The target is Maintenance of telomere capping protein 2 (MTC2) from Saccharomyces cerevisiae.

Target sequence: MGDHNLPDFQTCLKFSVTAKKSFLCMYRDSVSKEKLASSMPSTCDIQLKRAINDAYPGGGIKVTVLNSTTASLDSLATTHVKEFEIVIIPDINSLLQPDQAKLVKIMRDCTVAIEKAQSTRIFIGVVHWNNPVQPSGAAKDGDEAGKPAPKTRIFLPTSLRMGAWLKHKFWFACAPPYLDFESSTESSINTRANNSIGMAEEEKQEPESKRSIILNEEANLNDVFVGSTVRRYILDIMVHLRTHRLTYNAKAGGVYTNSLDDVVLLSRLIGLHSGKMFVSPSHVKEASRWYFPMHLELVQRSSMDSSLLYGSDPNLVDEMLEKLAKIKCEEVNEFENPLFLESLVVKNVLSKVVPPV

Starting nanobody, numbered sequentially along the chain: EVQLVESGGRLVRTGGSLRLSCAASGFTFSNYAMGWFRQAPGKEREVVAAISYSGGSTWHADFVKGRFTISRDNAKNTVYLQMNSLKPEDTAVYYCAAEPYFGTLRSWTYDYWGQGTQVTVSS

All structures and binding effects here are computed rather than measured.

With the starting nanobody as the template, what do A50->T, R106->E and S107->D mean for binding?

Result: Reduced predicted binding. Binder A50 in CDR2 only grazes target L96, and the two CDR3 positions make no lasting contact. The variant cannot be placed reliably on the target, so contacts do not explain the loss.

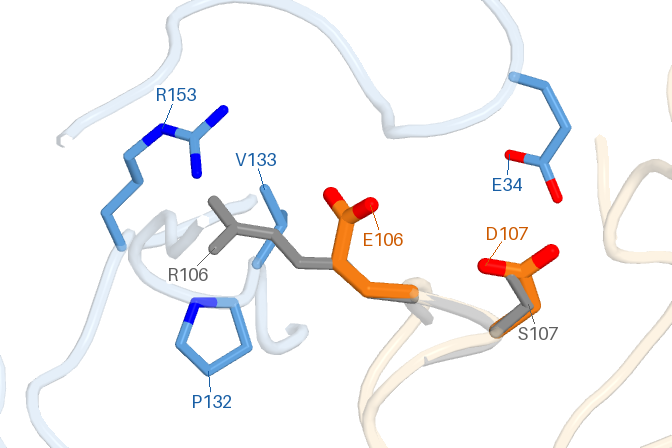
R106->E and S107->D with target E34, P132, V133 and R153, the old binder overlaid on the new pose (old side chains gray, new ones orange, target residues blue). The close-ups each come from a single predicted structure, whose polar contacts are dashed; the text counts only contacts that most of the models share.

Do F102->L, R106->E and S107->D leave binding unchanged?

Result: Yes, predicted binding is about the same, and the template stays. The pose shifts, but binder L102 keeps the backbone hydrogen bond with target Q97 and still lies against R161, M162 and G163. An aromatic ring appears dispensable here.

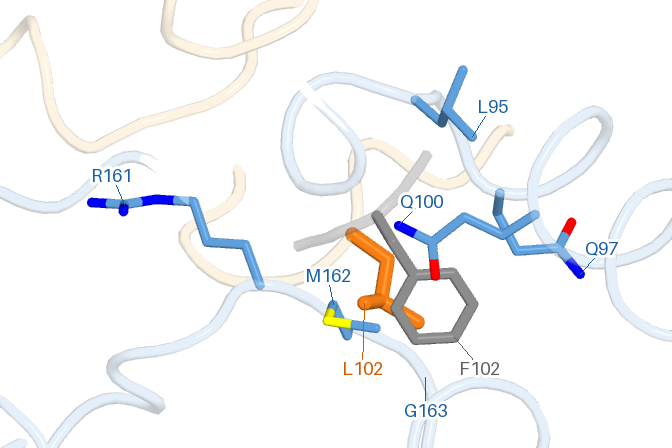
F102->L with target Q97, Q100, R161, M162 and G163.

Do A33->G, R106->E and S107->D give the target a stronger partner than the template?

Result: No, a weaker one is predicted. Binder A33 in CDR1 brushes target L96. Glycine removes its methyl group and may loosen the loop, but the variant's placement is uncertain and no single mutation can be blamed.

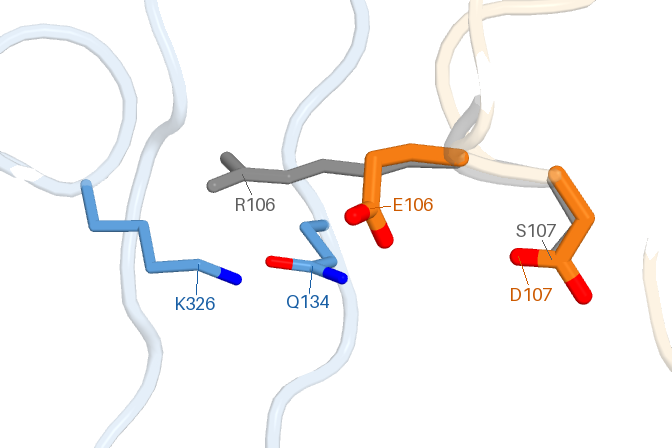
R106->E and S107->D with target Q134 and K326, the old binder overlaid on the new pose.

Do G103->D, R106->E and S107->D favour or disfavour binding?

Result: They disfavour modelled binding. Binder G103 in CDR3 lightly touches target L96, Q97 and P98. A charged side chain may fit poorly there, though no dependable pose confirms it.

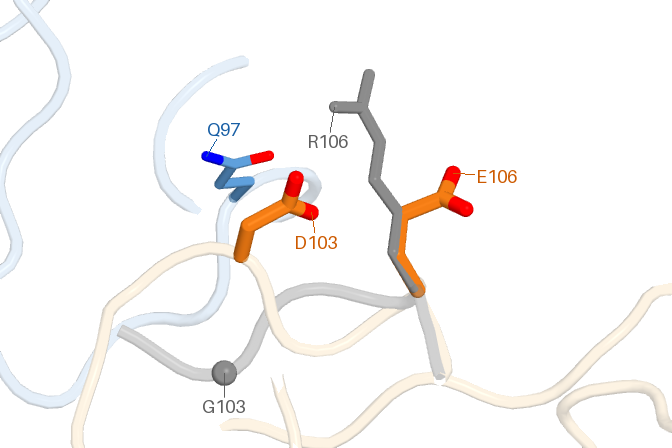
G103->D and R106->E with target Q97, the old binder overlaid on the new pose.

What happens to affinity when A33->T, R106->E and S107->D are introduced?

Result: Predicted affinity rises, and all three mutations enter the template. Binder T33 grazes target L96 as alanine did, while E106 and D107 form no steady contact. The contacts leave the gain unexplained.

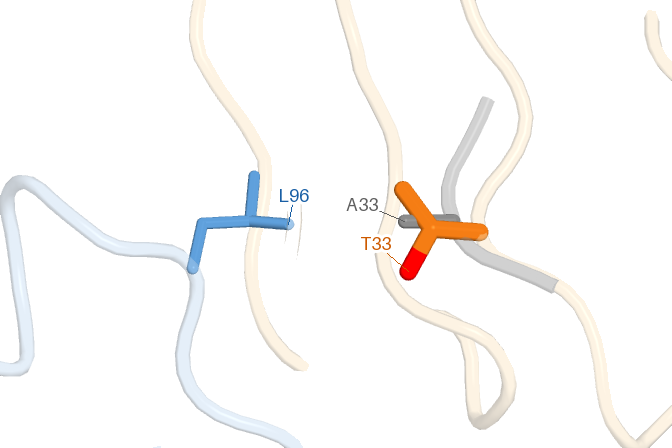
A33->T with target L96.

What is the binding consequence of T33->A, S54->G and G55->S?

Result: Reduced computed binding, with no reliable pose. In the template, binder T33 brushes target L96, and in CDR2 binder S54 brushes target D91 and S94 while G55 makes no stable contact. Shorter side chains or a relocated glycine could each be responsible.

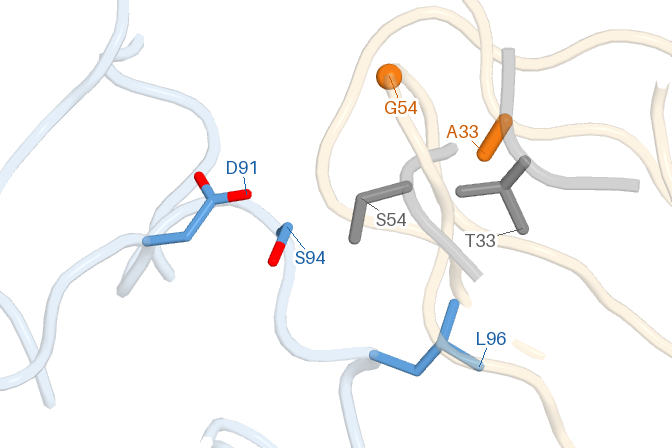
S54->G and T33->A with target D91, S94 and L96.

Does T33->N leave binding unchanged?

Result: No, predicted binding goes up, and N33 joins the template. Asparagine rests against target L96, which threonine scarcely reached. Hydrogen bonds also appear from binder S54 to target S94 and from the binder's T58 backbone to target T70. The longer side chain may help seat the neighbouring loop.

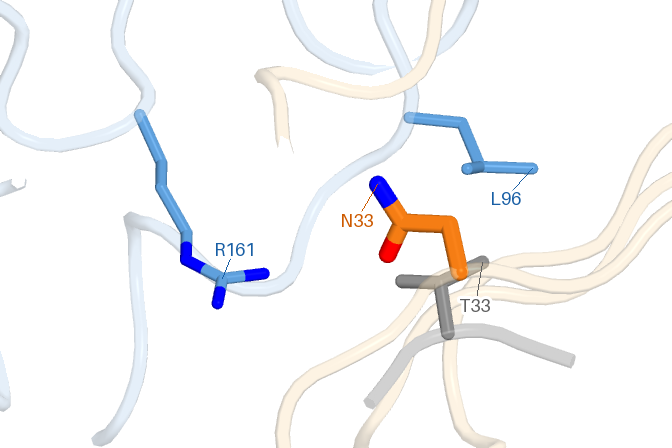
T33->N with target L96 and R161.

Would N33->A with L105->V make a stronger partner?

Result: No, a far weaker one is predicted, and its placement is unreliable. In the template, binder N33 leans on target L96, and binder L105 in CDR3 on target P98. Shortening both plausibly removes support along this stretch.

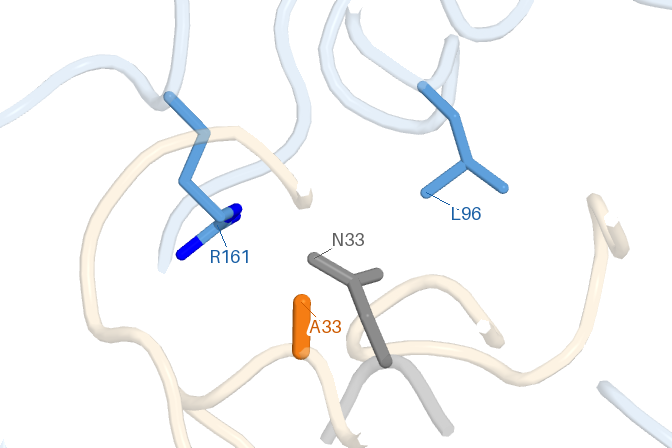
N33->A with target L96 and R161.

Does N33->A with L105->Y favour or disfavour binding?

Result: It strongly disfavours predicted binding, again without a trustworthy pose. Tyrosine may be too bulky beside target P98, but both mutations of binder L105 come with N33->A, so their own cost is unknown.

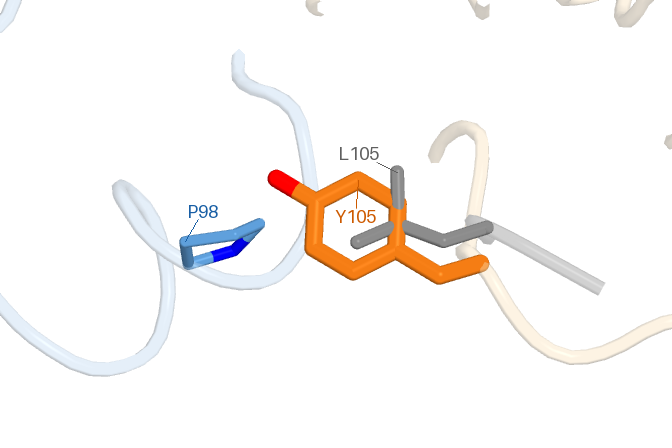
L105->Y with target P98.

How does affinity respond to N33->A and G55->S?

Result: Modelled affinity falls. Binder A33 loses touch with target L96, and S55, like glycine, makes no steady contact. The pose shifts, and although new contacts form, hydrogen bonds from binder N31 to target R161 and binder Y53 to target N93 disappear. Every return to alanine at 33 has accompanied a loss, suggesting that the larger side chain matters.

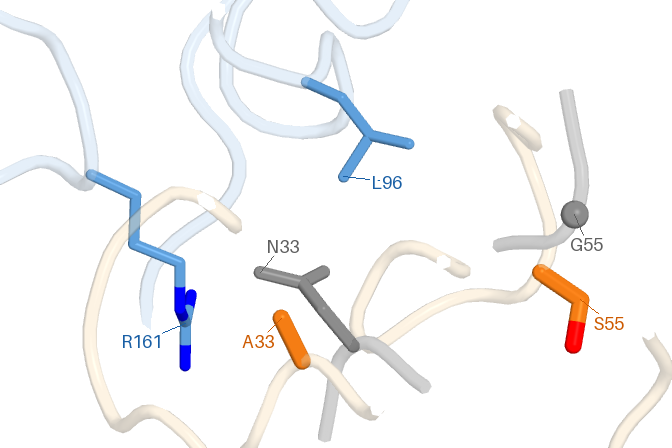
N33->A and G55->S with target L96 and R161.

What do N33->A and G103->S mean for binding?

Result: Greatly reduced predicted binding. In the template, binder G103 shares a backbone hydrogen bond with target Q97. Serine might disturb that close approach while alanine gives up contact with target L96, but the variant's pose is too uncertain to tell.

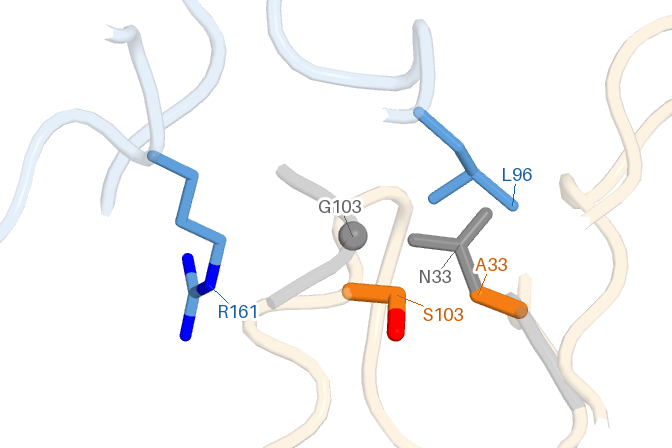
G103->S and N33->A with target L96 and R161, the old binder overlaid on the new pose.

Is binding unchanged by S54->R, G56->D, F102->M and D111->Q?

Result: No, computed binding goes up, and all four are carried forward. In a shifted pose, binder R54 trades serine's hydrogen bond to target S94 for salt bridges with D29 and D91 and contact with H128. Binder D56 hydrogen-bonds to target S94, though it sits near the like charge of D91.

Binder M102 regains the backbone bond to target Q97 and the contact with M162 and G163 that F102 had by now lost, while Q111 stays uninvolved. Arginine meeting an acidic patch is a plausible cause, but it is not tested alone.

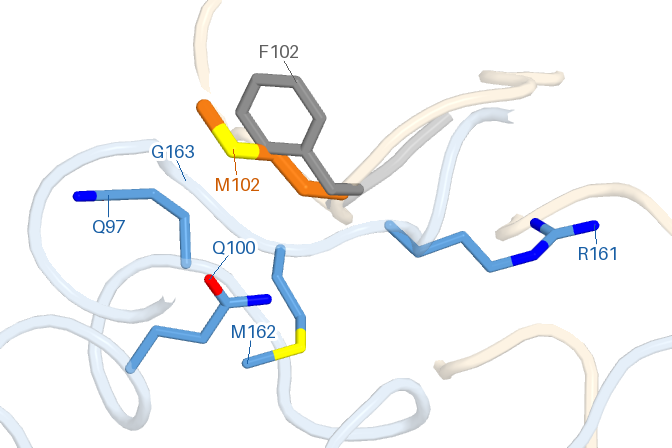
F102->M with target Q97, Q100, R161, M162 and G163.

Does T104->S give the target a stronger partner?

Result: No, an equivalent one is predicted, so T104 stays. This CDR3 threonine lies against target Q97, whereas serine hydrogen-bonds to it. Either small hydroxyl side chain seems adequate.

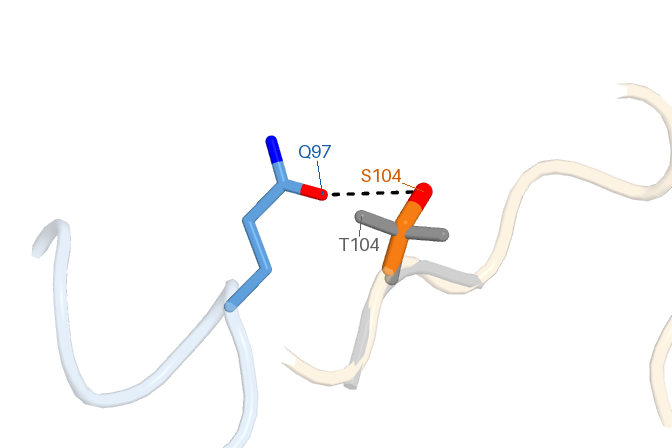
T104->S with target Q97.

Does P100->W favour or disfavour binding?

Result: It disfavours predicted binding. The backbone of binder P100 in CDR3 hydrogen-bonds to target R161, while tryptophan instead meets target Q134 and F155. Binder S57 loses its bonds to target S68 and S94, and binder M102 its bond to Q97. The large ring seems to draw the binder into a poorer arrangement.

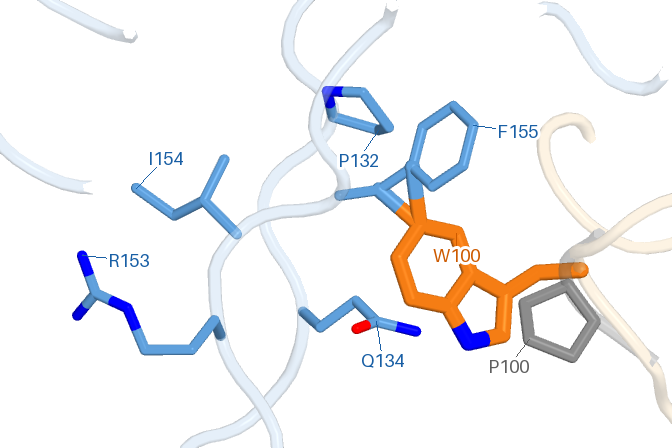
P100->W with target P132, Q134, R153 and F155, the old binder overlaid on the new pose.

What happens to affinity with M102->L and W108->H?

Result: Computed affinity rises, and both enter the template. Binder L102 keeps methionine's contacts with target Q97, R161, M162 and G163, and CDR3 position 108 has no lasting contact before or after. The contacts do not account for the gain.

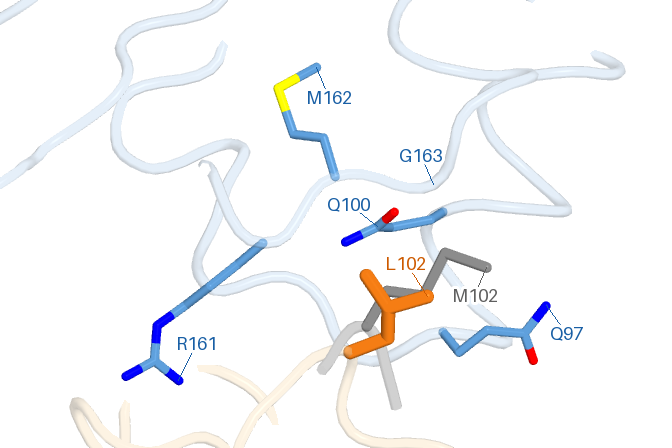
M102->L with target Q97, Q100, R161, M162 and G163.

What is the binding consequence of T104->S and Y112->H?

Result: Essentially unaltered predicted binding, so neither is kept. Binder S104 again hydrogen-bonds to target Q97, and CDR3 position 112 remains unengaged. New bonds from binder N74 to target K35 and L36 may be offset by binder R54 nearing the positive K35 and binder S52 leaving target L96.

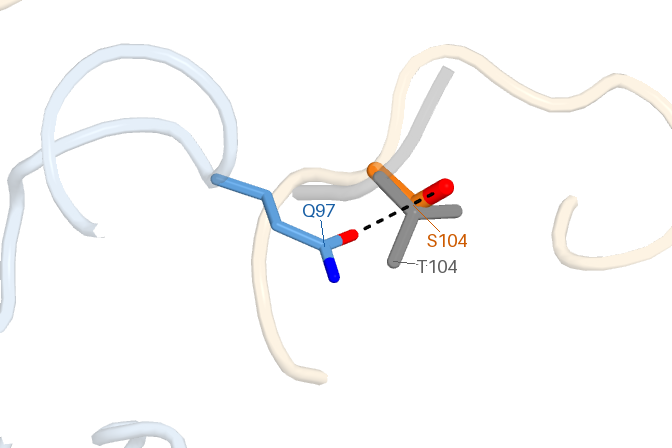
T104->S with target Q97.

Do R54->T, D56->G and T58->Y leave binding unchanged?

Result: Yes, modelled binding is about the same, and the template stays. Binder T54 touches target S94 but gives up the salt bridges to D29 and D91. In exchange, binder G56 removes the like charge near D91, G56 and Y58 form backbone bonds to target T70, and binder S57 engages target L95, L96 and D99. These changes may roughly cancel.

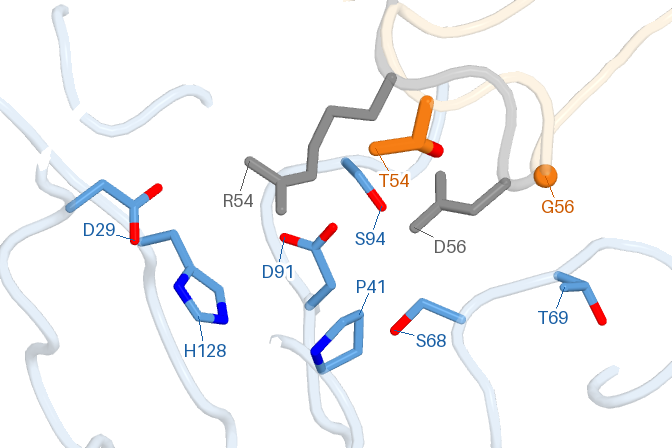
R54->T and D56->G with target D29, S68, T69, D91, S94 and H128.

Would Y53->D and D56->R make a stronger partner than the template?

Result: Yes, a slightly stronger one is predicted, and both are kept. Binder Y53 in CDR2 rested against target S94 and R161, whereas aspartate hydrogen-bonds to the first and forms a salt bridge with the second. Binder R56 gives up a bond to target S94 but turns the like-charge pairing with D91 into a salt bridge. Lost packing, of binder Y101 with target R161 and binder T104 with target Q97, may limit the benefit.

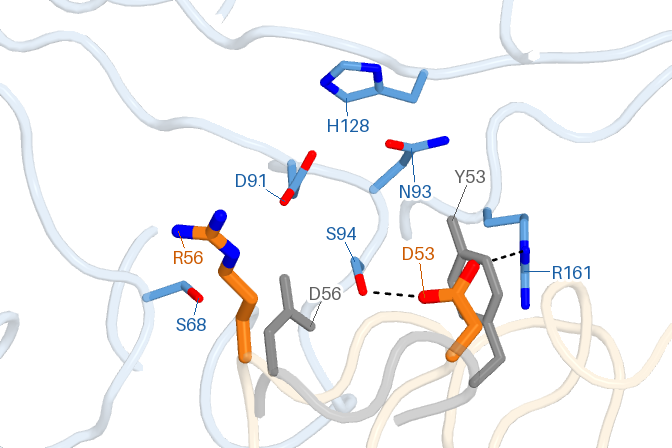
D56->R and Y53->D with target D91, N93, S94, H128 and R161.

Does G103->V favour or disfavour binding?

Result: It strongly disfavours predicted binding. Binder V103 keeps the backbone bond to target Q97 and presses against L96. However, binder N33 loses target L96, binder N31 its bond to R161, and binder R54 its salt bridge to D29. A side chain here probably pushes the binder out of place, consistent with the aspartate and serine variants.

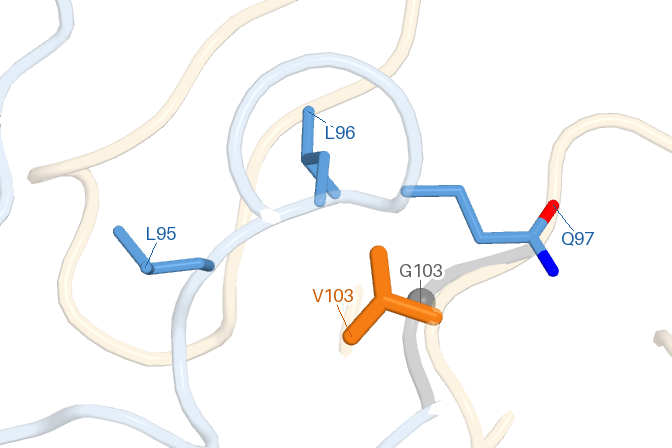
G103->V with target L95, L96 and Q97, the old binder overlaid on the new pose.

The best design overall carries A33->N, Y53->D, S54->R, G56->R, F102->L, R106->E, S107->D, W108->H and D111->Q. It is predicted to bind far better than the starting nanobody, with a confidently modelled interface.

Final sequence: EVQLVESGGRLVRTGGSLRLSCAASGFTFSNYNMGWFRQAPGKEREVVAAISDRGRSTWHADFVKGRFTISRDNAKNTVYLQMNSLKPEDTAVYYCAAEPYLGTLEDHTYQYWGQGTQVTVSS

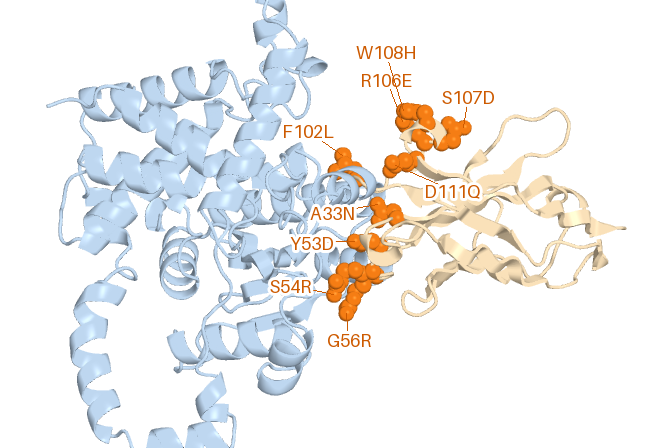
The whole final complex, with the target pale blue, the binder pale orange and side chains that differ from the start as orange spheres.

The predictions favour a binder that follows the target closely from S94 to D99. Binder N33 and S52 rest against target L96, with asparagine the best residue tried at 33. Binder S57 hydrogen-bonds to target L96 and D99, and the hydrophobic binder residues W59 and L105 cover target P98. The backbones of binder L102 and G103 hold target Q97, while a hydrophobic side chain at 102 lies across target R161 to G163.

Around this core, the predictions lean towards matched charges: arginines at binder 54 and 56 facing the target's acidic D29 and D91 patch, and aspartate at 53 facing target R161. These mutations came in groups, and an uncharged alternative at 54 and 56 matched an earlier template. The changes to avoid are any side chain at binder 103, tryptophan in place of P100, and shrinking position 33 to alanine or glycine.